Target, a PsbP C-terminal domain-containing protein from unclassified Deltaproteobacteria: MLAVVLSLVFTSTQLIAQNDGQPVVNDLLGVTVSPPEGWELVKLPGNDKSIASYRHAESGSQLEVIGTKLINSDMTQVFFDTFHQSLLGADFVEYSAATDTKIGAIDGKQTEYSFEHTGLKLRVVVFSFTKDDSAFLVIGYFEDAKRDTYYESLKSLVDQLKFS

Starting nanobody: EVQLVESGGGLVQAGGSLRLSCAASGFTISKSFGYWYRQAPGKEREWVAAILLYDTTYYADSVKGRFTISRDNSKNTVYLQMNSLKPEDTAVYYCNVLQPLGIFEDKQYWGQGTQVTVSS

The two are predicted to dock like this:
Amino acid sequence: MLAVVLSLVFTSTQLIAQNDGQPVVNDLLGVTVSPPEGWELVKLPGNDKSIASYRHAESGSQLEVIGTKLINSDMTQVFFDTFHQSLLGADFVEYSAATDTKIGAIDGKQTEYSFEHTGLKLRVVVFSFTKDDSAFLVIGYFEDAKRDTYYESLKSLVDQLKFS
Amino acid sequence: EVQLVESGGGLVQAGGSLRLSCAASGFTISKSFGYWYRQAPGKEREWVAAILLYDTTYYADSVKGRFTISRDNSKNTVYLQMNSLKPEDTAVYYCNVLQPLGIFEDKQYWGQGTQVTVSS
Repeated sequence: MLAVVLSLVFTSTQLIAQNDGQPVVNDLLGVTVSPPEGWELVKLPGNDKSIASYRHAESGSQLEVIGTKLINSDMTQVFFDTFHQSLLGADFVEYSAATDTKIGAIDGKQTEYSFEHTGLKLRVVVFSFTKDDSAFLVIGYFEDAKRDTYYESLKSLVDQLKFS
Repeated sequence: EVQLVESGGGLVQAGGSLRLSCAASGFTISKSFGYWYRQAPGKEREWVAAILLYDTTYYADSVKGRFTISRDNSKNTVYLQMNSLKPEDTAVYYCNVLQPLGIFEDKQYWGQGTQVTVSS
């Protein structure tokens, strides 16, 4: 199934929801997202858990911050495994095992996935963590060859997250 | 016409068993995520069980060992087998199916709910 891959290569009409350079504040989840330099805030259809989405126009790379309140703490692993299996169901494979990382003072995981079909090579980098009773995913979507170039923007986005 | 329809609820005595069904029409539940939730009067909705794309299952601590979620793709149905029922399991049970359509797109479907009443 190529639905995930097709959304990476399709561009829909995108609207800039806020002024360039302004943070996105989500009071319900207690998080503020600062745009990485050179990326434009965009609105993408079909994902109501998206807090902020950014596109790098020249490369077509995307960054996304997803978050949700967990109905109860038992759902933490269900939320992360749902995302993991969604990528596997879209024919991505785990590129590297999850490794421990930090999101400021918060313990989290970094996981990478790859996809290859008919010369198209993609890389997905995922930071996953919990804060209070919420779960978050911060995701970078790149062409494989450009992962190292644009990973720095993803890391900057992660490092600049503020929690209230 | 897309629908999820729960059935199999009813009145049962403590220690009894019920099997809930969540039948999908208008879409195929293969390659989807299945969830059961419940809501008792005066309480917030709580998650009960999940079955993921490759049949990995998860359970809330309050039902672990007593409830079993399953899927039958040939019948386009998600099930919840509930054993050793307690009065605390009394609630309206809701089926939820998440169908991933792309990296930025999914569809969720909710049933109308089925009442489970466990008497002492």

The nanobody's CDR1, CDR2 and framework initially lie along a helical stretch of the target, from Asp74 to Gly89. Its CDR3 reaches the target's Gly46 loop and the strand residues Glu64 and Tyr141. Numbering is sequential along each chain, with no antibody scheme.

All structures and binding effects here are computed, so experiments could show something different. Each variant mutates the nanobody and is compared with the baseline, the best design so far.

## Variant 1: positions 55, 103 and 104

Is D55G with I103P and F104I a gain, a loss or neutral for predicted binding? A gain.

In CDR3, Ile103 lies against target Tyr141, whereas Pro103 meets target Val9, Leu87 and Ala90. Ile104 keeps Phe104's contacts with target Glu64 and Tyr141, gives up Leu8, Leu44 and Gln62, and adds a backbone hydrogen bond to Asn47. CDR2 position 55 has no lasting contact either way. The loop may fit this largely nonpolar patch better, though no single mutation can take the credit. All three enter the baseline.

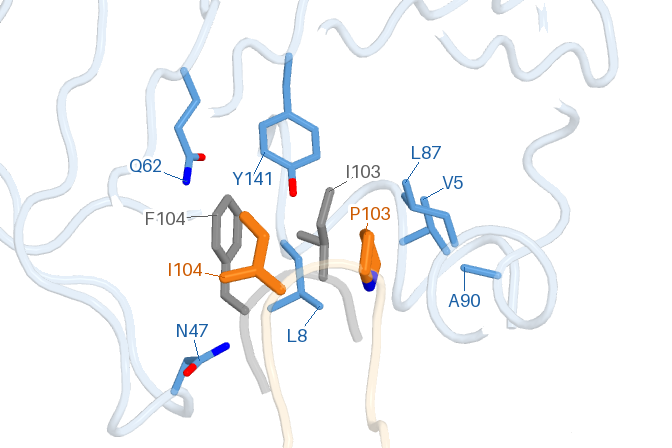
F104I and I103P near target Asn47, Leu87, Ala90 and Tyr141, with old side chains gray, new ones orange and target residues blue. The close-ups each come from a single predicted structure, whose polar contacts are dashed; the text counts only contacts that most of the models share.

## Variant 2: position 101

Does L101I weaken predicted binding? Yes, greatly.

Leu101 in CDR3 has no stable target contact, and isoleucine only grazes target Val4. Framework Tyr37 loses touch with target Met75, but the contacts hardly explain so large a drop. Branching next to the backbone may disturb the loop.

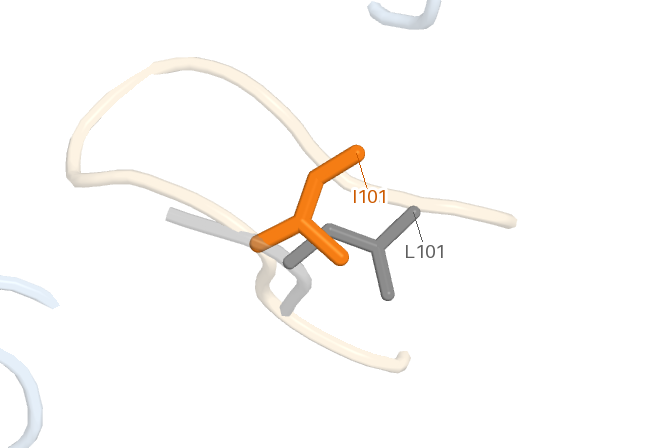
L101I, with no target residue near enough to draw.

## Variant 3: position 33

Is the effect of F33L on predicted affinity positive, negative or null? Strongly negative.

Phe33 in CDR1 covers target Thr82 and Gln85, while leucine reaches only Thr82. The nanobody shifts, gaining a salt bridge from its Lys64 to target Asp74 but losing Tyr35 and Tyr37 packing against the target. The broad ring probably helps seat it on the helix.

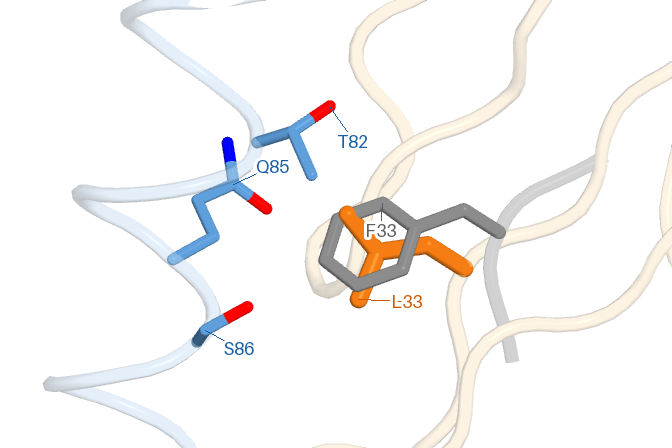
F33L beside target Thr82, Gln85 and Ser86.

## Variant 4: positions 35, 54 and 58

Does Y35R with Y54F and Y58F count as a predicted binding gain, a loss or neither? A large loss.

The baseline tyrosines hydrogen-bond to the target: Tyr35 in CDR1 to Thr82, and CDR2's Tyr54 and Tyr58 to the Leu88 and Gly89 backbone and to Asp81, respectively. The variant removes all their hydroxyls and adds a charge near target Val78. It has no reliable pose, and the effects cannot be separated.

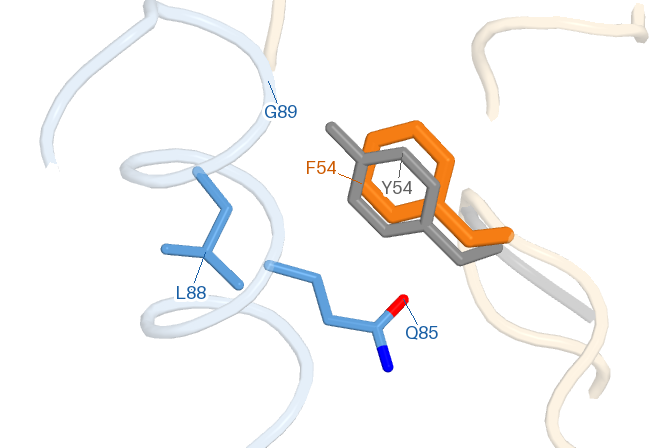
Y54F near target Gln85, Leu88 and Gly89, with the variant overlaid on the earlier pose.

## Variant 5: position 103

Does P103Y weaken binding in the model? Yes, severely.

Pro103 nestles against target Val9, Leu87 and Ala90. With tyrosine, the nanobody cannot be placed with confidence. The large ring may not fit, or the loop may need proline's rigidity.

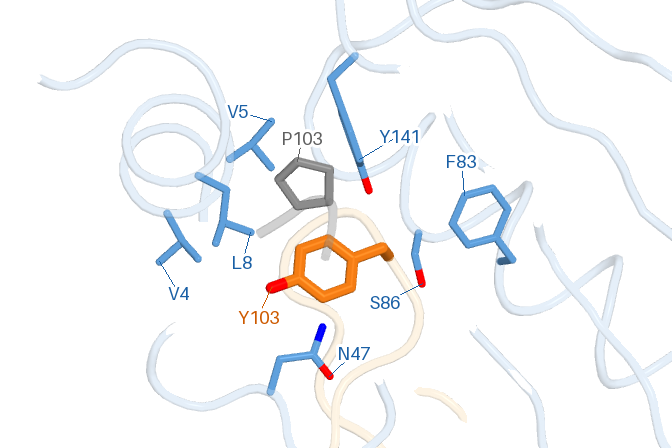
P103Y among target Leu8, Phe83, Ser86 and Tyr141.

## Variant 6: positions 53, 58 and 102

Is the predicted effect of L53Q with Y58S and G102Y positive, negative or null? Negative, by a wide margin.

In the baseline, Leu53 rests on target Gln85, Tyr58 covers target Gln77, Val78 and Asp81, and Gly102 makes no firm contact. No dependable pose emerges for the variant. Lost CDR2 packing and added CDR3 bulk are both plausible causes.

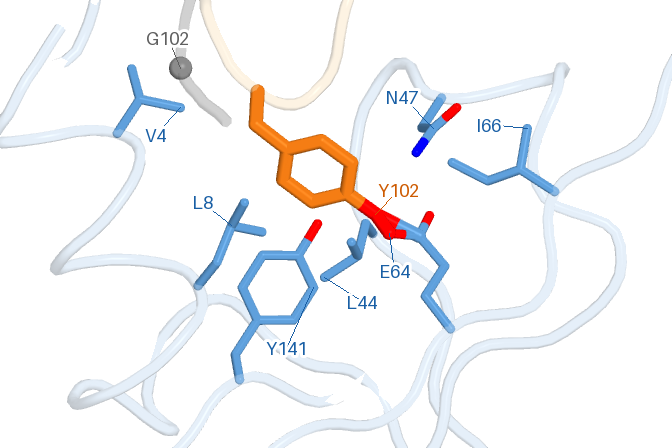
G102Y near target Leu8, Leu44, Asn47 and Tyr141.

## Variant 7: position 58

Is Y58N a gain, a loss or neutral for computed binding? A loss.

Asparagine still touches target Val78, but loses tyrosine's packing on Gln77 and Asp81 and its hydrogen bond to Asp81. The nanobody's Thr56 also lets go of target Gln85. Asparagine can form hydrogen bonds, but seems too short to replace the ring and hydroxyl.

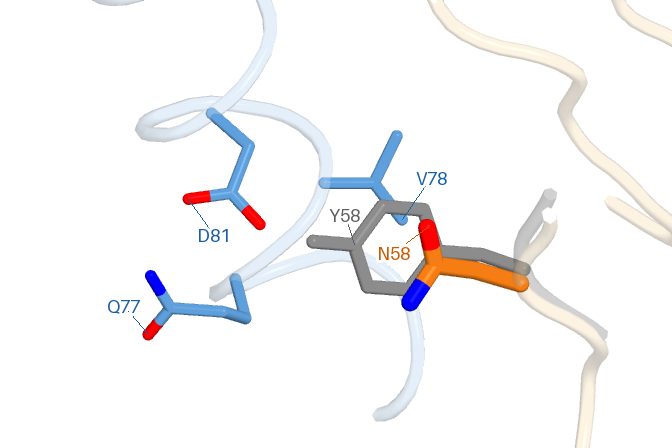
Y58N beside target Gln77, Val78 and Asp81.

## Variant 8: positions 52, 54 and 102

Does L52Y with Y54L and G102R weaken predicted binding? Yes, greatly.

The baseline's Leu52 sits against target Asp81 and Gln85, and its Tyr54 against target Gln85 and Leu88. The variant's placement is uncertain, so new contacts cannot be read. Larger side chains at 52 or 102 could crowd the interface, but this variant isolates no cause.

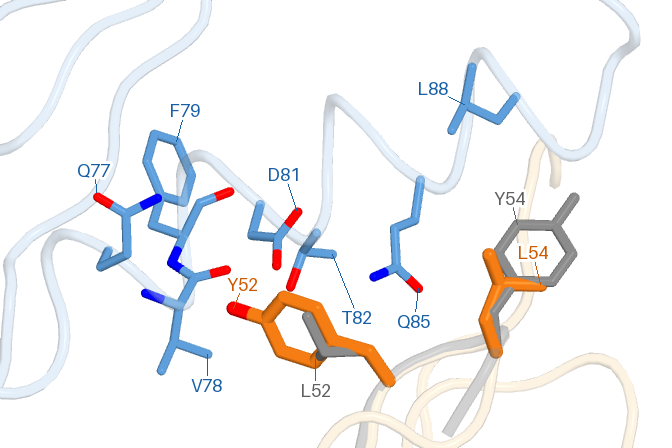
Y54L and L52Y near target Asp81, Gln85 and Leu88, with the variant overlaid on the earlier pose.

## Variant 9: position 106

Is the effect of D106F on modelled affinity positive, negative or null? Positive.

Asp106 in CDR3 sits near the like-charged target Asp48. Phenylalanine removes that charge, keeps the backbone hydrogen bond to target Gly46 and packs against target Ser86. The nanobody's Gly102 and Pro103 gain backbone bonds to Ser86, and Ile104 reaches target Phe83. Closer packing and less repulsion may both help. D106F joins the baseline.

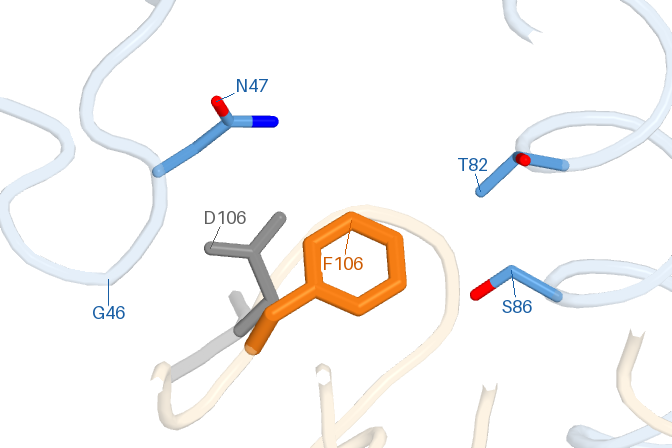
D106F near target Gly46, Asn47, Thr82 and Ser86.

## Variant 10: position 54

Does Y54L alone count as a predicted binding gain, a loss or neither? A gain.

Leucine retains the backbone hydrogen bond to target Gln85 and the packing on Gln85 and Leu88. Tyrosine's bond to target Gly89 disappears, as does the Gly102 bond to target Ser86. The contacts do not explain the improvement, though leucine is a natural nonpolar partner for Leu88. This suggests that variant 8 suffered from its other mutations. Y54L is carried forward.

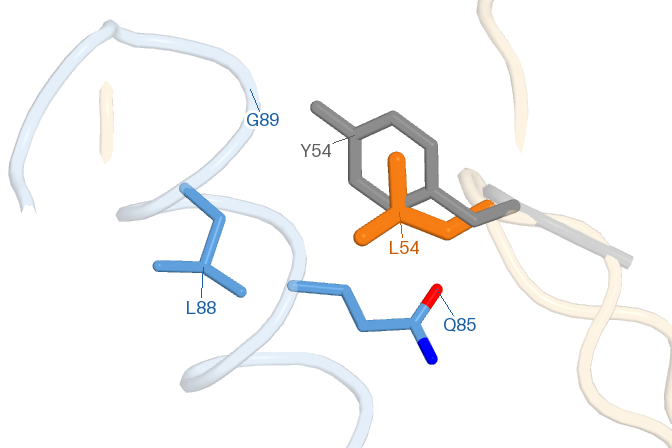
Y54L beside target Gln85, Leu88 and Gly89.

## Variant 11: positions 52, 98 and 106

Does L52K with L98N and F106N weaken computed binding? Yes, sharply.

In the baseline, Leu52 lies on target Asp81 and Gln85, Leu98 brushes target Thr82, and Phe106 meets target Phe83 and Ser86. Making all three polar leaves no trustworthy pose. Any attraction between lysine and Asp81 apparently cannot offset the lost nonpolar surface.

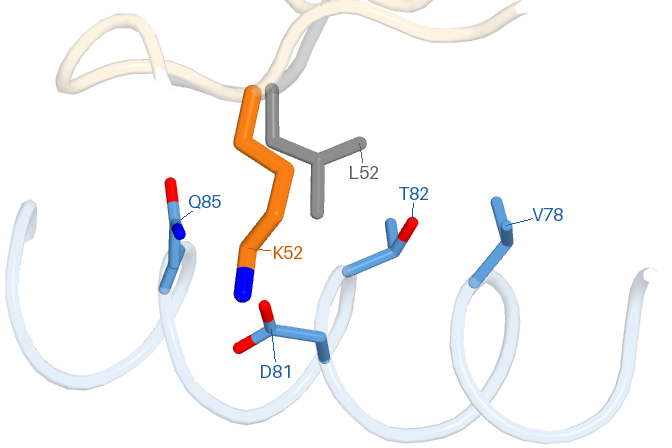
L52K near target Asp81 and Gln85, with the variant overlaid on the earlier pose.

## Variant 12: position 34

Is the effect of G34M on predicted affinity positive, negative or null? Essentially null.

Neither residue makes a lasting target contact from this CDR1 position, which probably explains the tolerance. Gly102 regains its bond to target Ser86 without clear benefit, and the baseline keeps Gly34.

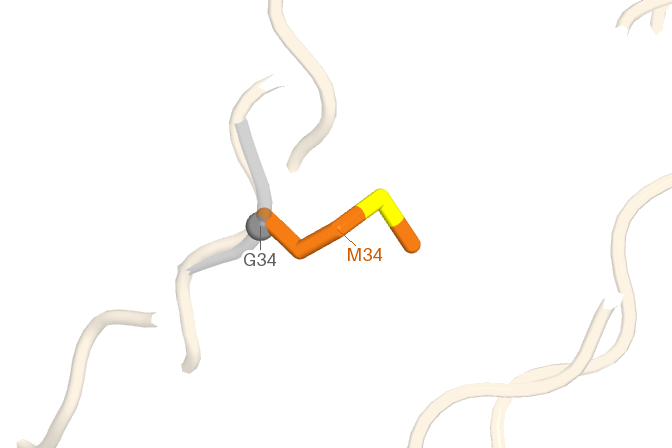
G34M, with no target residue within drawing range.

## Variant 13: positions 58, 98 and 104

Is Y58L with L98I and I104S a gain, a loss or neutral for modelled binding? A large loss.

The baseline's Ile104 is surrounded by target Phe10, Leu44, Glu64, Ile66, Phe83 and Tyr141, a mostly hydrophobic pocket that serine would fill poorly. Leucine at 58 cannot make tyrosine's hydrogen bond to target Asp81, while Leu98 has little contact to lose. The variant finds no convincing pose, and the blame cannot be divided.

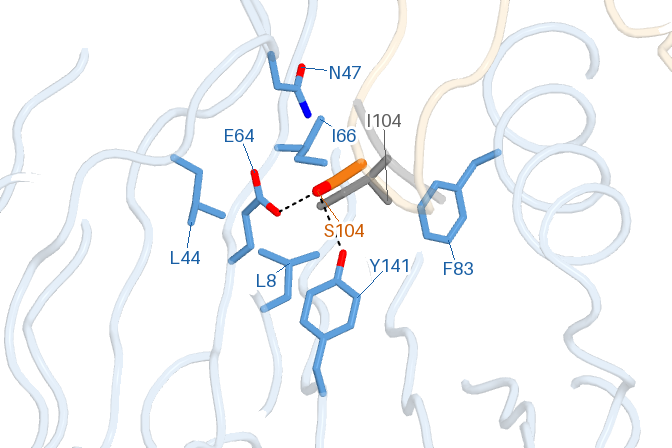
I104S among target Leu44, Ile66, Phe83 and Tyr141.

## Variant 14: positions 53, 103 and 106

Does L53V with P103S and F106L weaken predicted binding? Yes, greatly.

Val53 still touches target Gln85 but loses the backbone bond. Ser103 leaves target Val9, Ser86, Leu87 and Ala90 and only skims Ala3, Val4 and Ser7. Leu106 loses Phe106's packing and its bond to target Gly46. Ile104 also loses target Phe10 and Leu44, suggesting that the mutations together loosen CDR3.

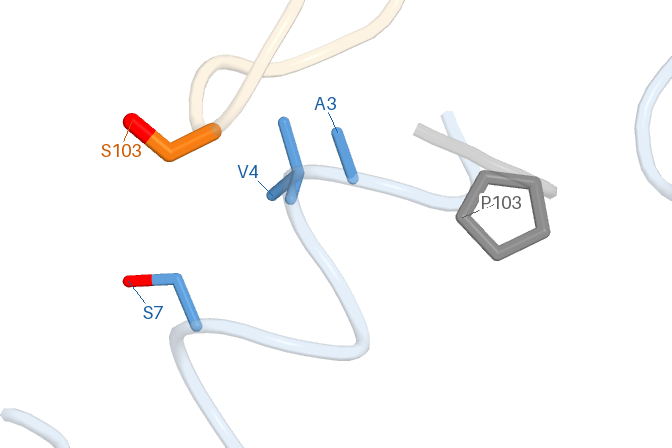
P103S near target Ala3, Val4 and Ser7, with the old binder overlaid on the new pose.

## Variant 15: positions 54, 101 and 103

Is the predicted effect of L54P with L101N and P103V positive, negative or null? Strongly negative.

The baseline's Leu54 bonds to target Gln85 through its backbone, Leu101 grazes target Thr11, and Pro103 contacts target Val9, Leu87 and Ala90. The variant's pose is unresolved. Adding a proline to CDR2 and removing one from CDR3 could reshape both loops.

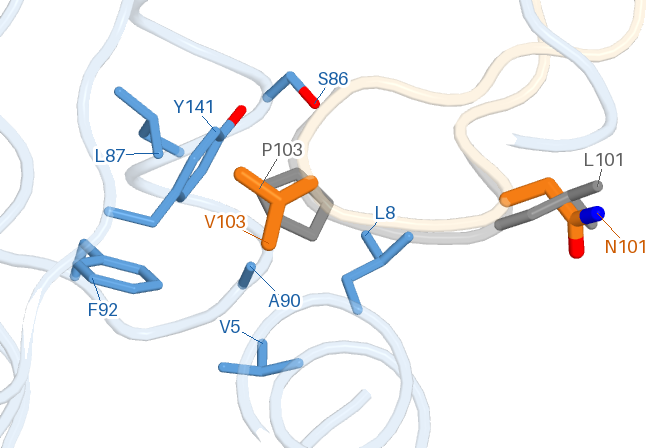
P103V and L101N near target Leu8, Ser86, Leu87 and Ala90.

## Variant 16: position 102

Does G102H count as a predicted binding gain, a loss or neither? A loss.

Glycine only brushes target Val9. Histidine packs against target Ser7, but Pro103 loses target Val9 and Ala90, and Glu105 loses target Phe10. The new contact seems to displace more useful ones, consistent with the losses in variants carrying Tyr102 or Arg102.

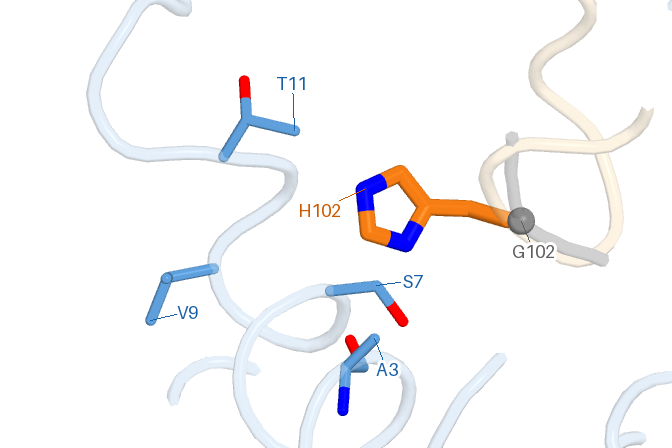
G102H near target Ser7, Val9 and Thr11.

## Variant 17: position 108

Does Q108E weaken predicted binding? No, it looks about the same.

Gln108 in CDR3 hydrogen-bonds to target Asp48, whereas glutamate places a like charge there. Gly102 recovers its bond to target Ser86, which may compensate, or the Asp48 contact may matter little. The baseline keeps Gln108.

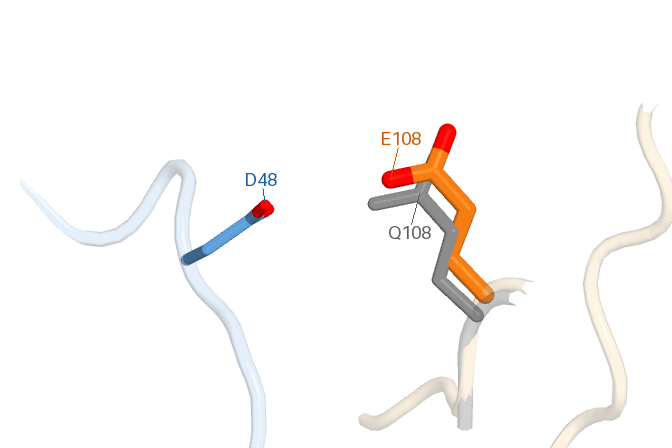
Q108E beside target Asp48.

## What this target wants

The best design comes from variant 10. It carries Y54L, D55G, I103P, F104I and D106F, and is predicted to bind far better than the start, with a confidently modelled interface.

Final sequence: EVQLVESGGGLVQAGGSLRLSCAASGFTISKSFGYWYRQAPGKEREWVAAILLLGTTYYADSVKGRFTISRDNSKNTVYLQMNSLKPEDTAVYYCNVLQPLGPIEFKQYWGQGTQVTVSS

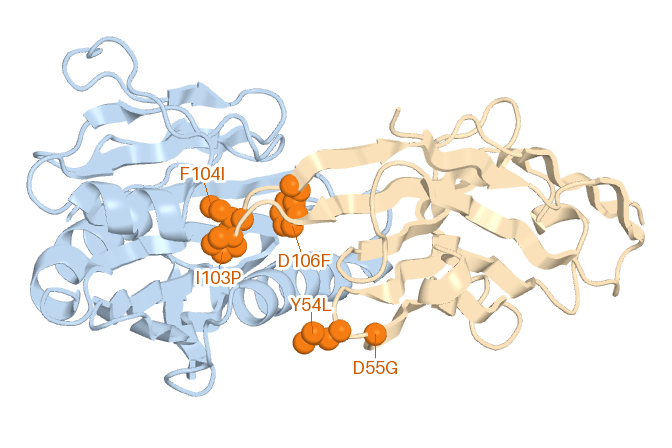
The final complex, with the target pale blue, the binder pale orange and side chains that differ from the start as orange spheres.

Along the target's helix, the predictions favor aromatic rings at nanobody positions 33 and 58, with Tyr58 bonding to target Asp81, and leucine at 54 against target Leu88. Nanobody Tyr35, Trp47, Leu52 and Leu53 complete this face, though none is tested alone.

In CDR3, they favor Leu101 and Gly102 unchanged, proline at 103 against target Val9, Leu87 and Ala90, a hydrophobic residue such as isoleucine in the pocket at 104, and phenylalanine at 106 beside target Phe83 and Ser86. Positions 34 and 108 tolerate the mutations tried.

The predictions argue against shrinking the rings at 33 and 58, against isoleucine at 101, and against bulky side chains at 102 or 103. Making the nonpolar contacts polar also looks unfavorable, though that evidence comes from combined mutations.